Researcher: The target is the bacterial ribonuclease VapC: MIVIDSSAVVAILEREDDSALYARVIQDADDLTMSAVNAHECAVVLRRRRGPEGERILWLFLTDNGVQILPFDEEQARRASEAFGKYGKGIDAKARLNLADCAAYALAKSLSAPLLFKGDDFIHTDIEVAAR

The starting nanobody, numbered sequentially along its chain, is: QVQLQESGGGLVQPGGSLRLSCAASGSISLFWEMGWYRQAPGKQRELVAAIGILGSANYADSVKGRFTISRDNAKNTVYLQMNSLKPEDTAVYYCTAEGLLTGTEYWGQGTQVTVSS

In silico complex, binder last:
């Protein structure tokens, strides 16, 4: 089981230099999960970059790969708020997690699952990393 | 499990135009990349054009400005609009598609394009 951050999905769909790494992790995982907050973030990013077609491709990607979009309920909101208090932008100079990052973190911690992401957003947190 | 069906090849005069189409069918609904290669007799197969799932296209230098690649993700179809055709464009044109995540390459049987001198 892995939790997918929006940064990894965008990297795959844009075919960025490291997309093959994220693709392998997704293919090897037994279960794929994503916070509803990160799914929404992905949709907005791709719609802004590529118009309605980009958003349509996102939803097809998530469906075709069996990505389970999990609700952002009160428990998740409380976990994300705690994560922001530890690692949030303006709180921790190194981690600087934003709102959507905290949602990905909260889901990964609640499932005791590694997080798949691109970049430096989470490397200064205690999250388990899915990337190889 | 994936089949690529090419169409639109044929005989055309120099300076003319052709539009190639390639529809993908089978169990895969998304492709990371779709594109066209060509092979003239006695030459190596070469990339003509490729287009990513989000619409980023790249072209061989020899066709840049004359050929335009596009794709319709809803139909899993890739197109090659070939304008200002030259005798050196004469080749068998092969459709390709690369499965999303797997990277598996699929190839069509090819379609002949002949530009008469």

Modeller: All structures and binding effects here are computed estimates, with no experimental test behind them.

Researcher: The first candidate has isoleucine in place of Leu101 and asparagine in place of Thr102, in the binder's CDR3. Leu101 rests against target Ile12, Ala23, Gln27 and Phe61, and its backbone hydrogen-bonds to Gln27, which Thr102 only grazes. Does this improve binding?

Modeller: No, predicted binding is far worse, and the starting design remains the current lead. No reliable pose emerges. Isoleucine's branching near the backbone may fit poorly, but either mutation could be responsible.

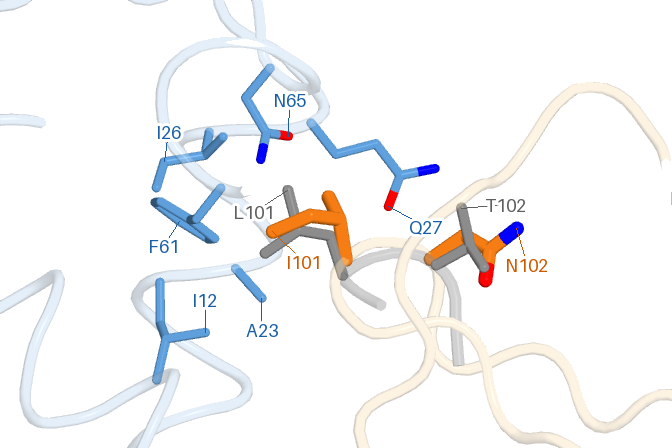
Isoleucine in place of Leu101 and asparagine in place of Thr102, with old side chains gray, new ones orange, and target residues including Gln27 and Phe61 blue. Here and below, any dashes link polar atoms that lie close in one sampled model; the discussion ignores those that don't recur across predictions.

Researcher: Binder Leu30, in CDR1, lies against target Leu60 and Phe61. Gain, loss or no change from glycine in place of Leu30 and tyrosine in place of Leu101?

Modeller: A large predicted loss, with no dependable placement. Glycine removes a nonpolar side chain, while tyrosine may crowd the target's helices.

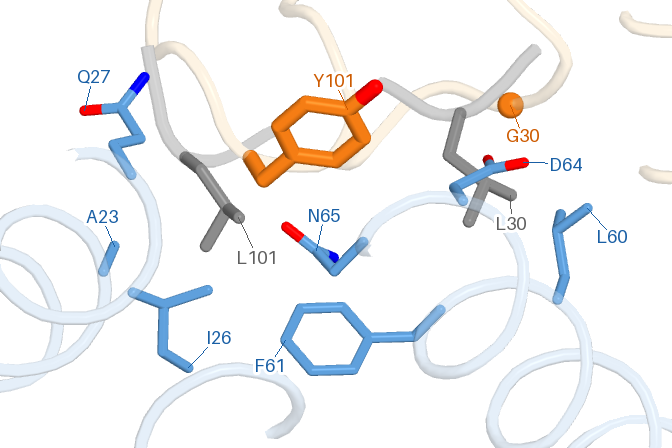
Binder Gly30 and Tyr101 near target Gln27, Leu60 and Phe61.

Researcher: Binder Leu54, in CDR2, touches target Leu13, Glu14, Arg50 and Ile57; binder Phe31 has no lasting contact. Say whether tryptophan in place of Leu54, with isoleucine in place of Phe31, raises binding.

Modeller: It does in the prediction, and both mutations enter the current lead. Trp54 meets target Leu13, Arg50, Gly54 and Ile57 and hydrogen-bonds to Leu13's backbone. Binder Ser29 loses its bond to target Asp64, and binder Trp32 its contacts with target Ile12. Ile31 still makes no steady contact, so tryptophan's broad ring and NH donor are the likelier explanation, though the mutations aren't separated.

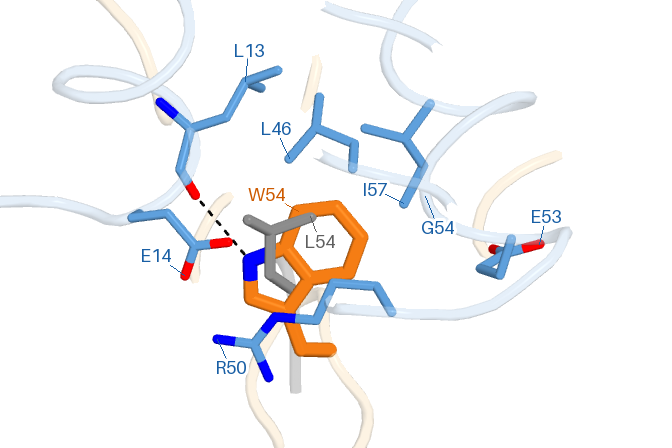
Tryptophan in place of Leu54 near target Leu13, Arg50 and Ile57.

Researcher: Binder Trp32 leans on target Arg15. What happens to binding if we go with tyrosine in place of Trp32 and phenylalanine in place of that new Trp54?

Modeller: Predicted binding gets much weaker. Tyr32 still meets Arg15, but Phe54 lacks the contact with target Gly54 and the bond to Leu13. Its ring has no donor, which plausibly contributes.

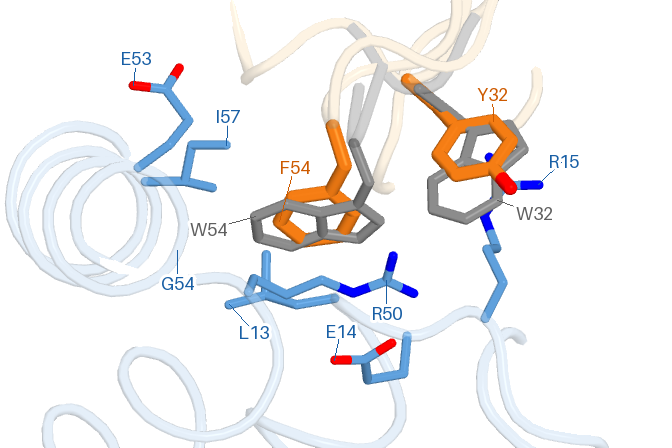
Binder Tyr32 and Phe54 near target Leu13, Arg15 and Ile57.

Researcher: Binder Ser29 grazes target Asp64, and binder Ile53 touches target Ile57. Does lysine in place of Ser29, with valine in place of Ile53, improve binding?

Modeller: No, it makes modelled binding far worse. Lys29 brushes target Asp64 and Asn65, and Val53 still reaches Ile57, so the contacts don't explain the drop.

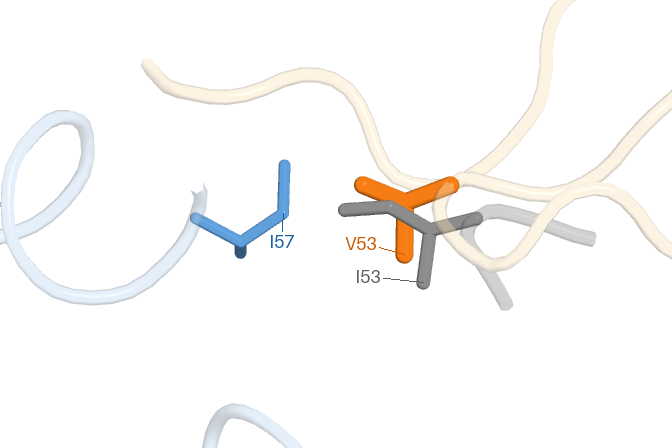
Valine in place of Ile53 beside target Ile57.

Researcher: Gain, loss or no change from aspartate in place of Ile53, beside target Ile57, and isoleucine in place of Leu101, beside target Ala23 and Phe61?

Modeller: A large computed loss, and the pose is uncertain. A charge against nonpolar Ile57 is probably costly, and Ile101 may add to the trouble.

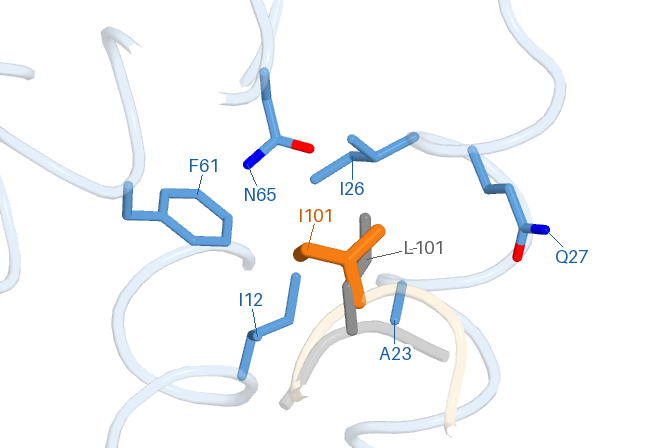
Isoleucine in place of Leu101 near target Ala23, Gln27 and Phe61.

Researcher: At those same two contacts, say whether tyrosine in place of both Ile53 and Leu101 raises binding.

Modeller: It doesn't; it sharply lowers predicted binding. There is no trustworthy pose, but the rings may be too bulky for sites that accommodate aliphatic side chains.

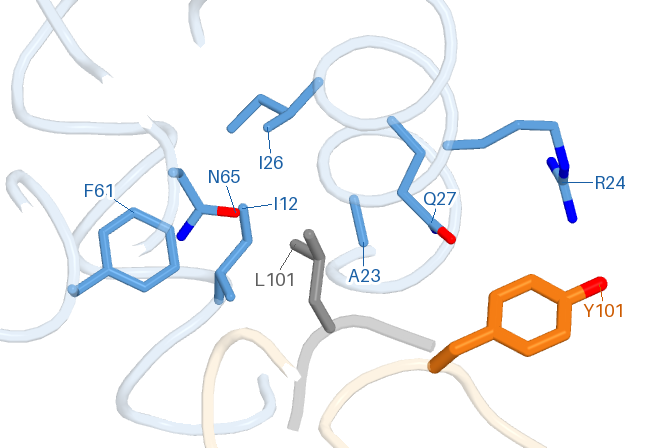
Binder Tyr101, overlaid on the earlier design's pose, near target Ala23, Gln27 and Phe61.

Researcher: Binder Gly99 and Thr102 skim target Arg15 and Gln27, respectively. What happens with threonine in place of Gly99 and valine in place of Thr102?

Modeller: Binding is predicted to weaken. Thr99's backbone bonds to Arg15 and Val102 settles against Gln27, but binder Leu101 loses its backbone bond to Gln27. That loss may outweigh the additions.

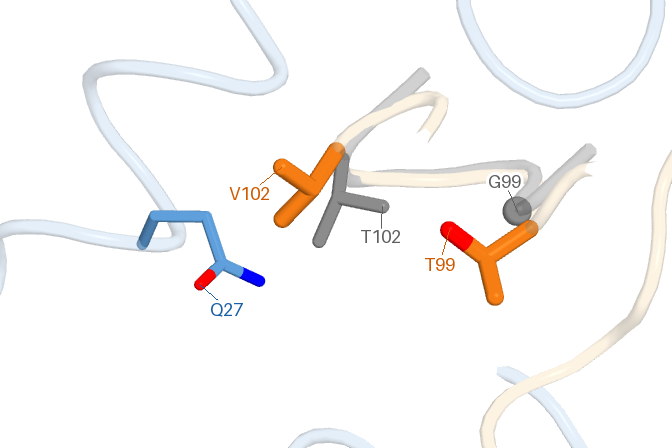
Binder Thr99 and Val102, with target Gln27.

Researcher: Binder Ser29 has only that glancing contact with target Asp64, and binder Gly52 has no stable one. Does glycine in place of Ser29, with lysine in place of Gly52, improve binding?

Modeller: Yes, predicted binding improves, and this becomes the current lead. Gly29 still just brushes Asp64 and Lys52 finds no steady partner, so their contacts leave the gain unexplained.

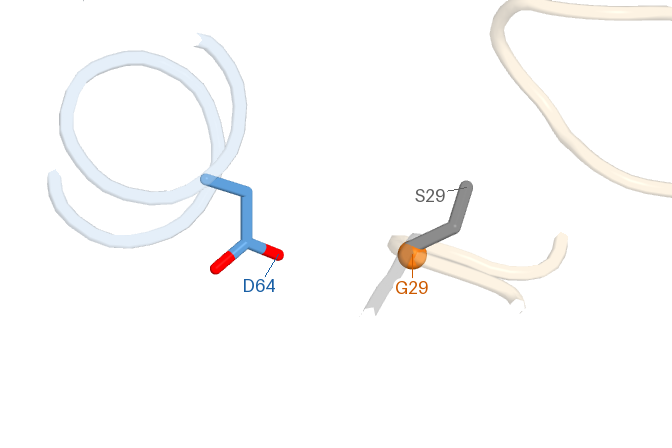
Glycine in place of Ser29 beside target Asp64.

Researcher: Binder Leu30 now touches target Ile57, Leu60 and Phe61. Binder Leu100 touches target Ile12 and Phe61, its backbone bonding to Arg15. Gain, loss or no change from lysine in place of Leu30 and aspartate in place of Leu100?

Modeller: A large predicted loss, without a convincing pose. Both charges would probably have to shed water to sit on this nonpolar patch.

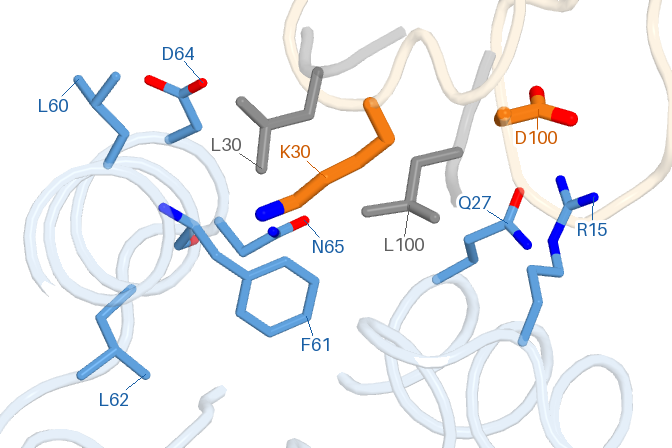
Binder Lys30 and Asp100, overlaid on the earlier design's pose, near target Arg15, Leu60 and Phe61.

Researcher: In the current lead, Gly99's backbone bonds to target Arg15. Say whether valine in place of Gly99, with phenylalanine in place of Leu30 on that patch, raises binding.

Modeller: It doesn't; computed binding falls steeply. Phe30 adds target Leu13, but binder positions 99 and 100 lose their bonds to Arg15, and Leu101 leaves target Ile26. Either mutation might be displacing CDR3.

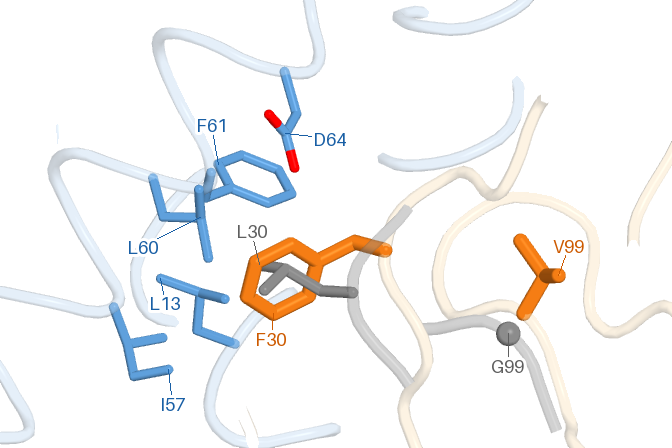
Binder Phe30 and Val99, with target Leu13, Ile57 and Phe61.

Researcher: Binder Leu101 has its original contacts plus target Ile26, while binder Gly103 grazes target Arg15. What happens with proline in place of Leu101 and serine in place of Gly103?

Modeller: Modelled binding gets much weaker. Pro101 meets target Ala23, Phe61 and Asn65 but loses the Gln27 bond, and Ser103 only skims Arg15. Binder Thr102 gains contact with Gln27, while Leu100 loses target Ile12, Arg15 and Phe61. Proline's rigid backbone, lacking an NH, likely distorts the loop.

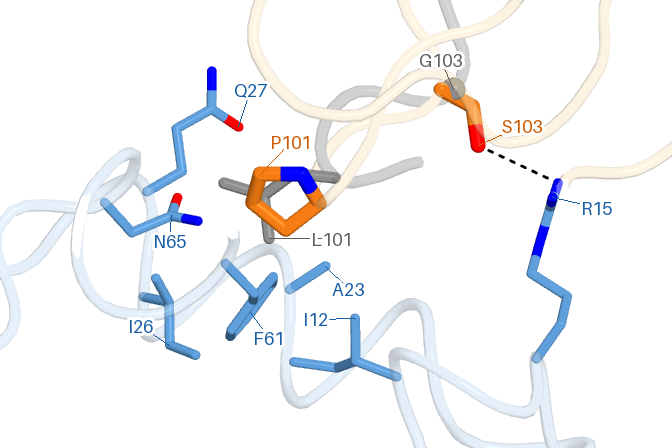
Binder Pro101 and Ser103 near target Arg15, Ala23 and Phe61.

Researcher: Starting from those same contacts, does alanine in place of Leu101, with lysine in place of Gly103, improve binding?

Modeller: No, it makes predicted binding worse. Ala101 scarcely reaches target Ala23, and Lys103 merely brushes Arg15. Binder Leu100 loses target Phe61, though framework Asn73 gains target Ile57. Alanine seems too small to fill leucine's space.

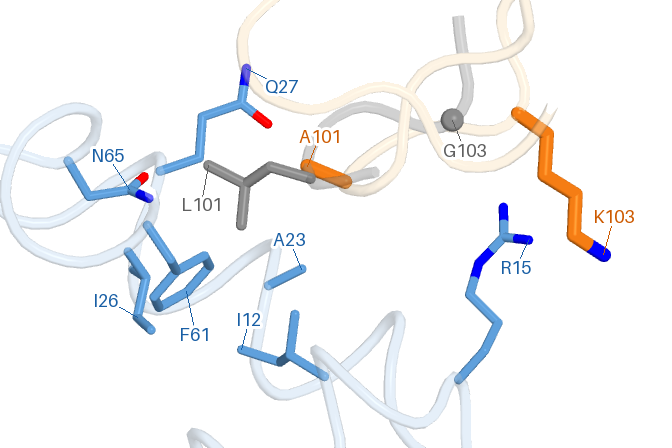
Binder Ala101 and Lys103 near target Arg15, Ala23 and Phe61.

Researcher: Binder Leu30 and Leu100 both cover target Phe61. Gain, loss or no change from glutamine in place of Leu30 and arginine in place of Leu100?

Modeller: A large modelled loss, with the binder's placement unresolved. Both charges at position 100 have now fared badly, each beside a polar residue at 30, suggesting this surface prefers hydrocarbon.

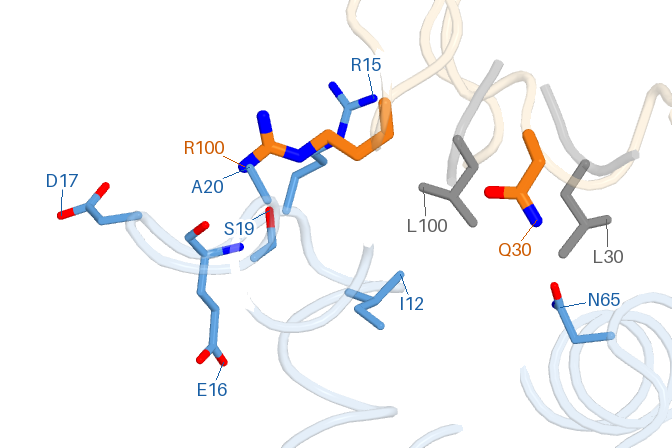
Binder Gln30 and Arg100, overlaid on the earlier design's pose, with target Ile12, Arg15 and Asn65.

Researcher: Binder Trp32 lies against target Glu14 and Arg15, and binder Glu98 forms a salt bridge with Arg15. Say whether tyrosine in place of Trp32, with tryptophan in place of Glu98, raises binding.

Modeller: It doesn't; expected binding drops greatly. Both rings touch Arg15, but the salt bridge goes, along with the backbone bonds from binder Gly99 and Leu100. Binder Leu30 also leaves target Ile57. Ring contact probably cannot replace the polar network around Arg15.

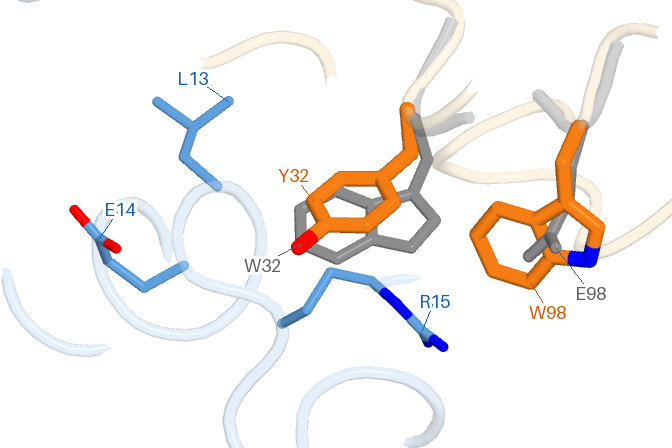
Binder Tyr32 and Trp98 near target Leu13, Glu14 and Arg15.

Researcher: What happens with valine in place of Ile53, which touches target Ile57, and lysine in place of Leu101, which sits among target Ile12, Ile26 and Phe61?

Modeller: Predicted binding gets far weaker, and no pose is reliable. Burying lysine is a likely cost, although Val53 also appears in an earlier poor candidate.

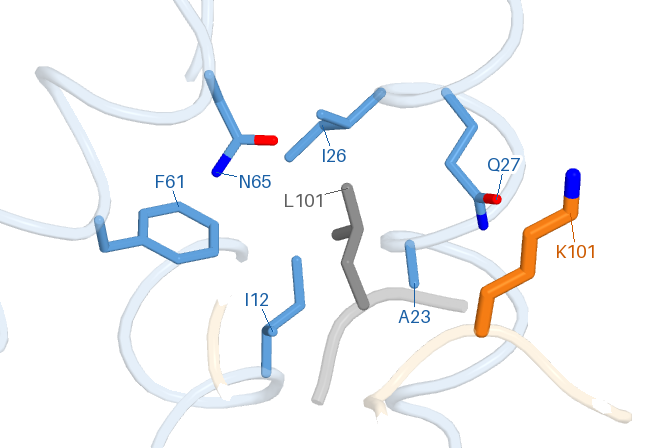
Binder Lys101, overlaid on the earlier design's pose, near target Ile12, Ile26 and Phe61.

Researcher: Binder Leu30 covers target Ile57, Leu60 and Phe61, and binder Gly99 bonds to target Arg15. Does isoleucine in place of Leu30, with leucine in place of Gly99, improve binding?

Modeller: Yes, predicted binding improves, making this the current lead. Both positions keep those contacts. Binder Trp54 trades packing against target Leu13 for Glu53, binder Leu100 picks up Leu13, and binder Leu101 lets go of target Ile12. The pair may seat the loops better, but neither mutation can be credited alone.

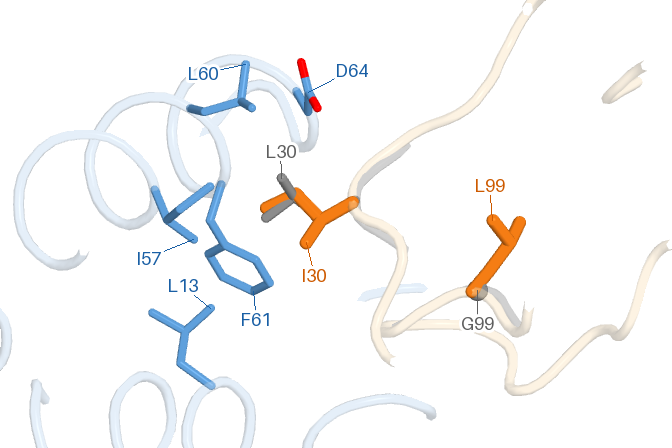
Binder Ile30 and Leu99, with target Leu13, Ile57, Leu60 and Phe61.

Researcher: Which design is best overall?

Modeller: That one, predicted to bind far better than the start. It carries Gly29, Ile30, Ile31, Lys52, Trp54 and Leu99: QVQLQESGGGLVQPGGSLRLSCAASGSIGIIWEMGWYRQAPGKQRELVAAIKIWGSANYADSVKGRFTISRDNAKNTVYLQMNSLKPEDTAVYYCTAELLLTGTEYWGQGTQVTVSS

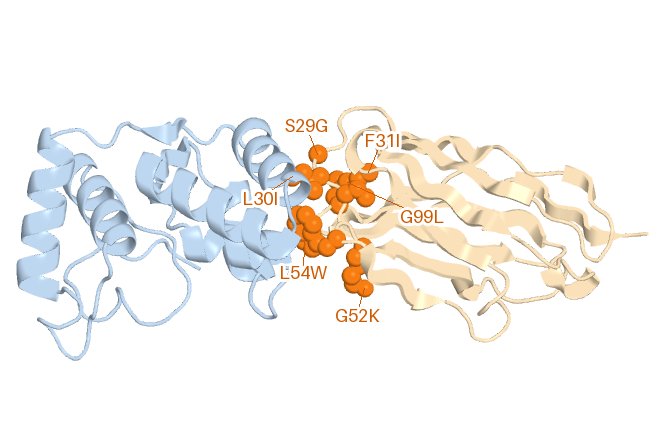
The final complex, with the target pale blue, the binder pale orange and side chains that differ from the start as orange spheres.

Researcher: What does this target want from a binder?

Modeller: The predictions favor aliphatic side chains at binder positions 30, 53, 100 and 101, covering the target's nonpolar helical surface around Ile57 and Phe61. At 101 they favor leucine, with its backbone bonded to target Gln27. At 54 they favor tryptophan, which combines broad packing with a hydrogen bond to target Leu13's backbone.

Target Arg15 is best served by binder Glu98's salt bridge, Trp32's ring and backbone bonds from positions 99 and 100, while framework Asn73 bonds to target Glu53. The predictions argue against charges on the nonpolar patch, losing Glu98, and shrinking, enlarging or stiffening Leu101. At 99, candidates with threonine or valine fare poorly, yet leucine fits. Since every candidate pairs two mutations, these preferences for single positions remain inferences.